Substitutions in a minibinder against YdiZ

The target was the uncharacterized protein YdiZ from Escherichia coli O157:H7.

Target sequence: MASGDLVRYVITVMLHEDTLTEINELNNYLTRDGFLLTMTDDEGNIHELGTNTFGLISTQSEEEIRELVSGLTQSATGKDPEITITTWEEWNSNRK

Starting binder sequence: SMFRKAVKLRIRELEVSIRILQNFLIAVEKDDSLDKKEKKYIRRDVEGQIEDMQETIAELRKLL

Predicted starting complex, target first:
Amino acid sequence: MASGDLVRYVITVMLHEDTLTEINELNNYLTRDGFLLTMTDDEGNIHELGTNTFGLISTQSEEEIRELVSGLTQSATGKDPEITITTWEEWNSNRK
Amino acid sequence: SMFRKAVKLRIRELEVSIRILQNFLIAVEKDDSLDKKEKKYIRRDVEGQIEDMQETIAELRKLL
């Protein structure tokens, strides 16, 4: 259901073997579909997320986001990725 | 104002994104597994993205 709260997600796309060509294509497909290279916290600090890691601010469920990212990754690289999705809060707390 | 803060924040987000892309290009140029055609394609693609972000930054600055 699309009636959920707005959530800040961090998505990591795990490819078995990464070339910079594939990383570029993944970046293109995801950023064109509204995924972010950074996440901004509540204090206004801007965080780089890292290779194959993207932000998304959405009301969609984790399952919907997984299906979307899987499809975009297949289109960009031809590969079936392992996808990790967390909330921004959970991801950020594991970094400190 | 909150509007001006939001605009300045978006500019900073784009500047960080540009830096990420610039660092990516450095990695591409150093990658010996990529041939010259692959490097040229990626460079043109990423430089285009950077130019688009720079244009957006310029437009946002007009609101300040």

Every structure and binding outcome here was computed, and nothing was measured.

The first step was S17->F + D45->N, and predicted affinity decreased relative to the starting binder, which remained the parent sequence. In binder helix 1, S17 had only grazed target L37 and T38, whereas F17 lay against target L36 and L37. In helix 2, N45 kept the aspartate's hydrogen bonds to target N24 and N28. Binder R12 gained contacts with target G44 and I46, but V16 came off target T38 and E48, and L21 off target L37. The ring may have disturbed its neighbours, though removing the charge at position 45 could also have mattered.

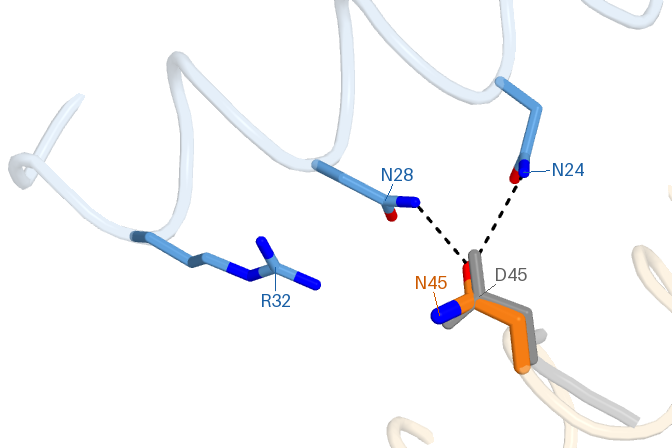
Binder D45->N beside target N24, N28 and R32, with the old side chain in gray, the new one in orange and target residues in blue. Dashes in these pictures mark polar contacts in a single prediction; the description keeps to bonds found in a majority of the models.

R12->V + L21->F, both in helix 1, scored far below the parent sequence. V12 settled against target I46, which the arginine had only brushed, and F21 rested on target L37 as the leucine had. Binder D45 also gained a salt bridge to target R32. These contacts did not explain so large a drop.

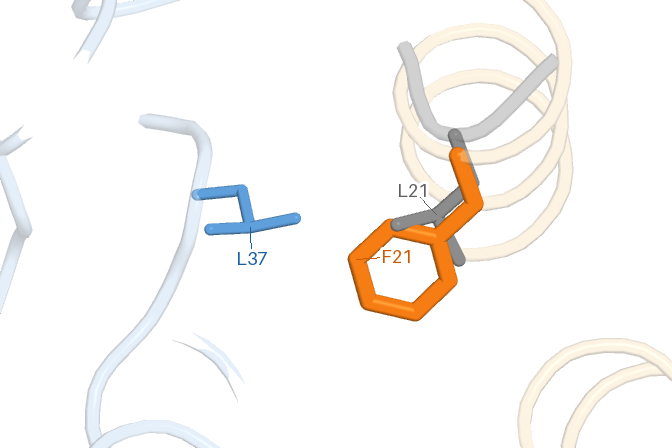
Binder L21->F with target L37.

With I20->N + I42->Y, predicted affinity decreased sharply. I20 in helix 1 had covered target L37 and E48, while I42 in helix 2 had sat against target T21 and N24. The variant could not be placed reliably on the target, so its contacts were unknown. A polar amide may have been a poor partner for target L37, or tyrosine too bulky for the isoleucine's space.

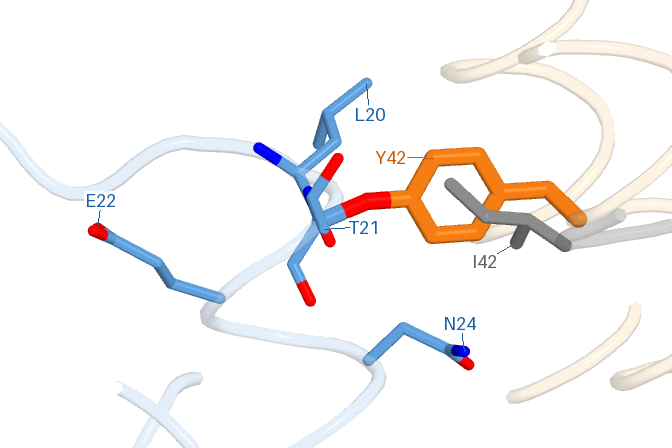
Binder I42->Y with target L20, T21, E22 and N24.

L9->Q + A58->V scored slightly above the parent sequence and replaced it. L9 in helix 1 had touched target T40 and I46. Glutamine kept the T40 contact and traded I46 for a hydrogen bond to the backbone of target G44, something a leucine side chain cannot make. Position 58 in helix 2 had no consistent target contact with either residue. The new bond was a plausible source of the gain, but the substitutions were not tested separately.

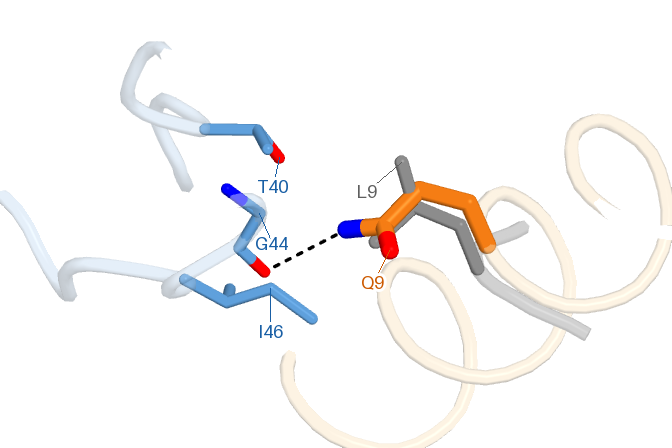
Binder L9->Q with target T40, G44 and I46.

Next came A27->K + Q49->N, which increased predicted affinity slightly, and both were carried forward. Position 27 in helix 1 only skimmed target L20 before and after. In helix 2, shortening the amide side chain at position 49 moved its hydrogen bond from target N28 to target T31. Binder S17 also closed in on target L37, while I42 lost target T21. The small gain could not be assigned to either substitution.

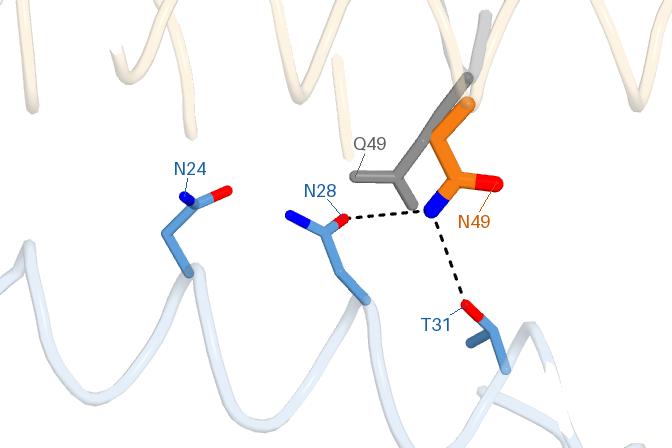
Binder Q49->N with target N24, N28 and T31.

The helix 1 pair V16->K + R19->E scored below the new parent sequence. K16 lay on target T38 and I46 just as valine had, and neither residue at position 19 held a lasting contact. Binder Q9 lost its bond to target G44, although binder M53 reached target T31 and the G48 backbone bonded to target R32. One possible cost was placing a charged side chain over a partly hydrophobic patch.

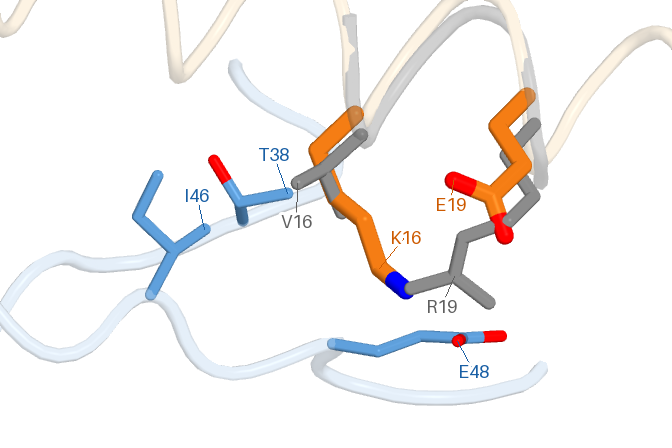
Binder V16->K + R19->E with target T38, I46 and E48.

V16->I + S17->D left predicted affinity about unchanged, so the parent sequence stayed. I16 kept target I46 but lost T38, and D17 made only glancing contact with target L37 and T38. Binder Q9, L21 and N49 lost their contacts with target T40, L37 and T31, respectively. Meanwhile, binder I42 regained target T21 and D45 formed a salt bridge with target R32, so gains and losses may have cancelled.

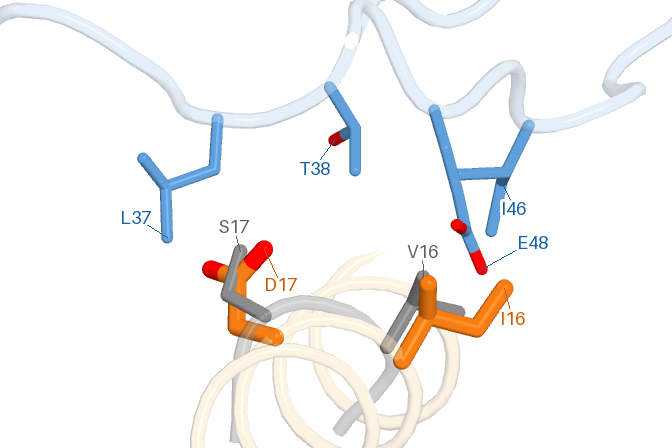
Binder V16->I + S17->D with target L37, T38, I46 and E48.

After V16->W + Y41->H, predicted affinity decreased. Tryptophan retained target T38 and I46 and added packing and a hydrogen bond with target E48. In helix 2, H41 preserved the tyrosine's hydrogen bond to target E25. However, binder E13 lifted off target I46, and the bond to target G44 passed from binder Q9 to R12. The large indole may have made its contacts at its neighbours' expense, though the histidine could have shared the blame.

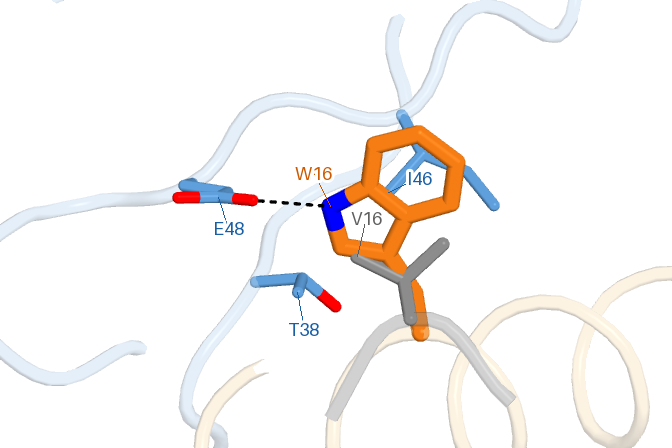
Binder V16->W with target T38, I46 and E48.

E13->S + Y41->N scored below the parent sequence. E13 in helix 1 had hydrogen bonded to target T40 and leaned on target I46, whereas the shorter serine bonded to target T38. N41 no longer engaged target E25, and binder Q9 lost both target T40 and G44. New packing by binder R12, V16 and D45 evidently did not compensate, suggesting that reach mattered at one or both substituted positions.

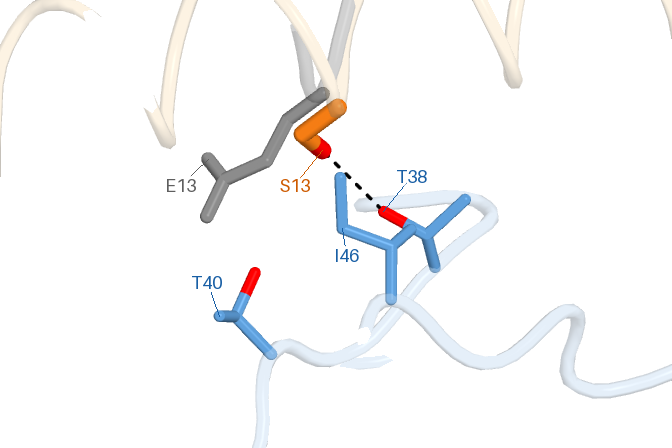
Binder E13->S with target T38, T40 and I46.

The step Q9->L + G48->D decreased predicted affinity. Restoring leucine recovered the packing on target I46 but gave up the hydrogen bond to target G44. Position 48 in helix 2 had no stable partner as glycine or aspartate. Elsewhere, binder R12 gained target I46 and S17 lost target L37. This fitted a preference for glutamine at position 9, although the second substitution clouded the comparison.

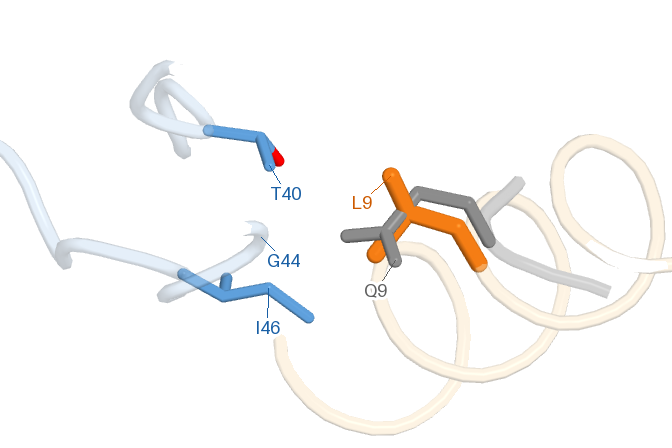
Binder Q9->L with target T40, G44 and I46.

With Y41->K + G48->D, predicted affinity increased, and this variant became the parent sequence. The tyrosine's hydrogen bond to target E25 gave way to a salt bridge from lysine, whose long, positively charged side chain suits an exposed carboxylate. D48 again had no stable target contact. Since it had also appeared in the preceding, lower-scoring variant, K41 was the likelier contributor, but it was never tried alone.

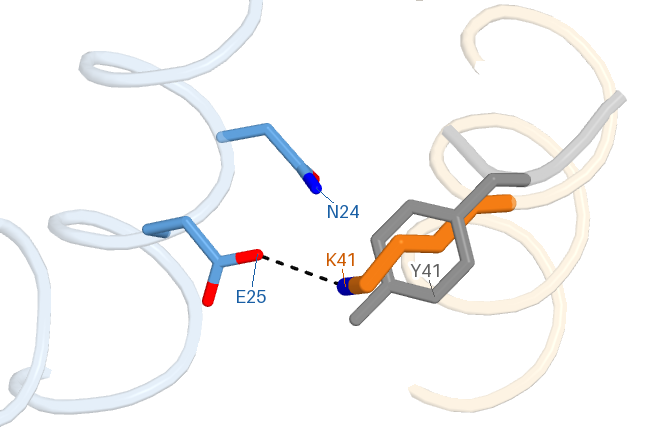
Binder Y41->K with target N24 and E25.

D31->F + D45->H scored below that parent sequence. In the binder's loop, F31 lay on target L20 as aspartate had, but nearby L34 lost its hold on that leucine. H45 kept the hydrogen bonds to target N24 and N28 and removed a negative charge from beside target E25. Neither that apparent relief nor new contacts by binder Q9, V16 and E38 produced a net gain. Displacement of binder L34 by the ring was one possible cause.

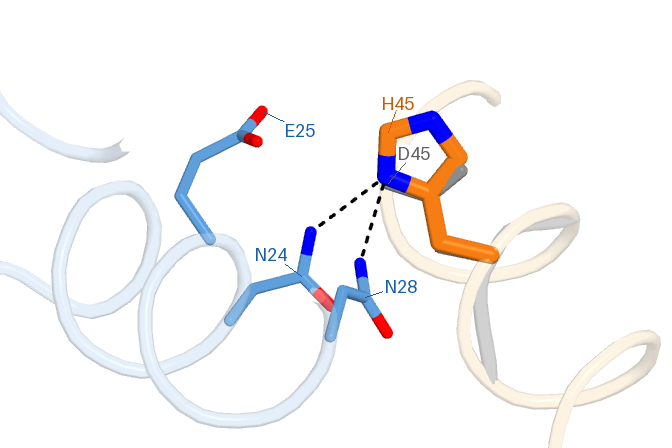
Binder D45->H with target N24, E25 and N28.

R10->Y + N49->T scored about level with the parent sequence and was not kept. R10 in helix 1 had been at the fringe of target L36, and tyrosine found no regular partner. T49 only brushed target N28 and T31, losing the hydrogen bond to the latter, and binder Q9 slipped off target T40. Those contacts therefore seemed dispensable here.

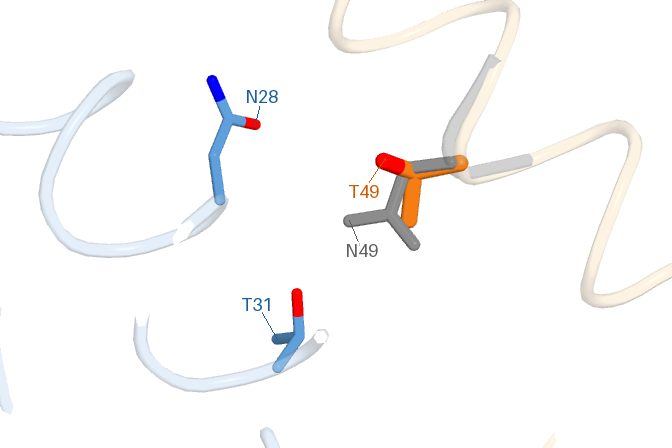
Binder N49->T with target N28 and T31.

For R12->K + D45->Y, predicted affinity decreased. Position 12 stayed in marginal contact with target I46. Y45 rested against target N24 and N28 without the aspartate's hydrogen bonds, and binder K41 lost its salt bridge to target E25. Losing these polar interactions probably outweighed any relief of charge repulsion.

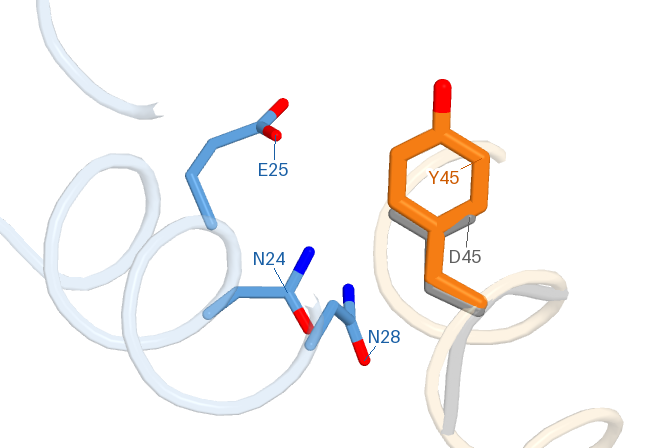
Binder D45->Y with target N24, E25 and N28.

The best design overall carried L9->Q + A27->K + Y41->K + G48->D + Q49->N + A58->V. It scored far above the starting binder, and its interface was predicted with confidence.

Final binder sequence: SMFRKAVKQRIRELEVSIRILQNFLIKVEKDDSLDKKEKKKIRRDVEDNIEDMQETIVELRKLL

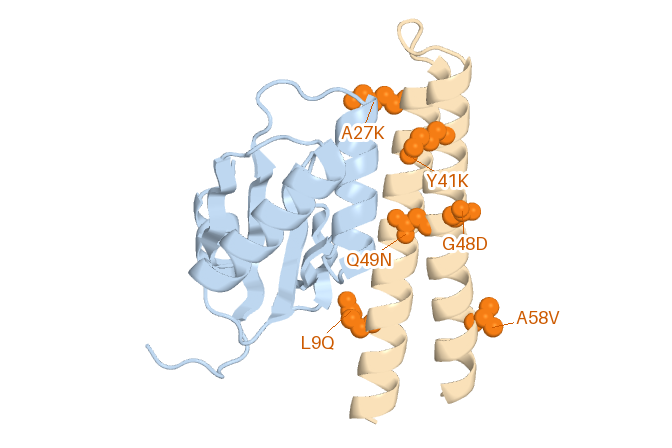
The final complex, with the target in pale blue, the binder in pale orange and side chains that differ from the start as orange spheres.

Against YdiZ, the predictions favored hydrophobic packing bordered by polar contacts. Binder V16 covered target T38 and I46, I20 and L21 covered target L37, and F24, V28, D31 and L34 gathered around target L20, although binder F24, V28 and L34 were never varied. Position 16 appeared to suit a compact, branched side chain. At the edge, the favored residues were long and polar, with Q9 reaching the backbone of target G44 and E13 reaching target T40. On helix 2, they were a positive K41 opposite target E25 and D45 bonded to target N24 and N28, while position 49 seemed more tolerant.

The predictions disfavored variants with aromatic rings at binder positions 16, 17, 21, 31 or 42, lysine at 16, asparagine at 20, short polar residues at 13 and 41, or any tested replacement for D45, even those that kept its hydrogen bonds. Because every step paired two substitutions, these remained inferences about what to avoid at each position.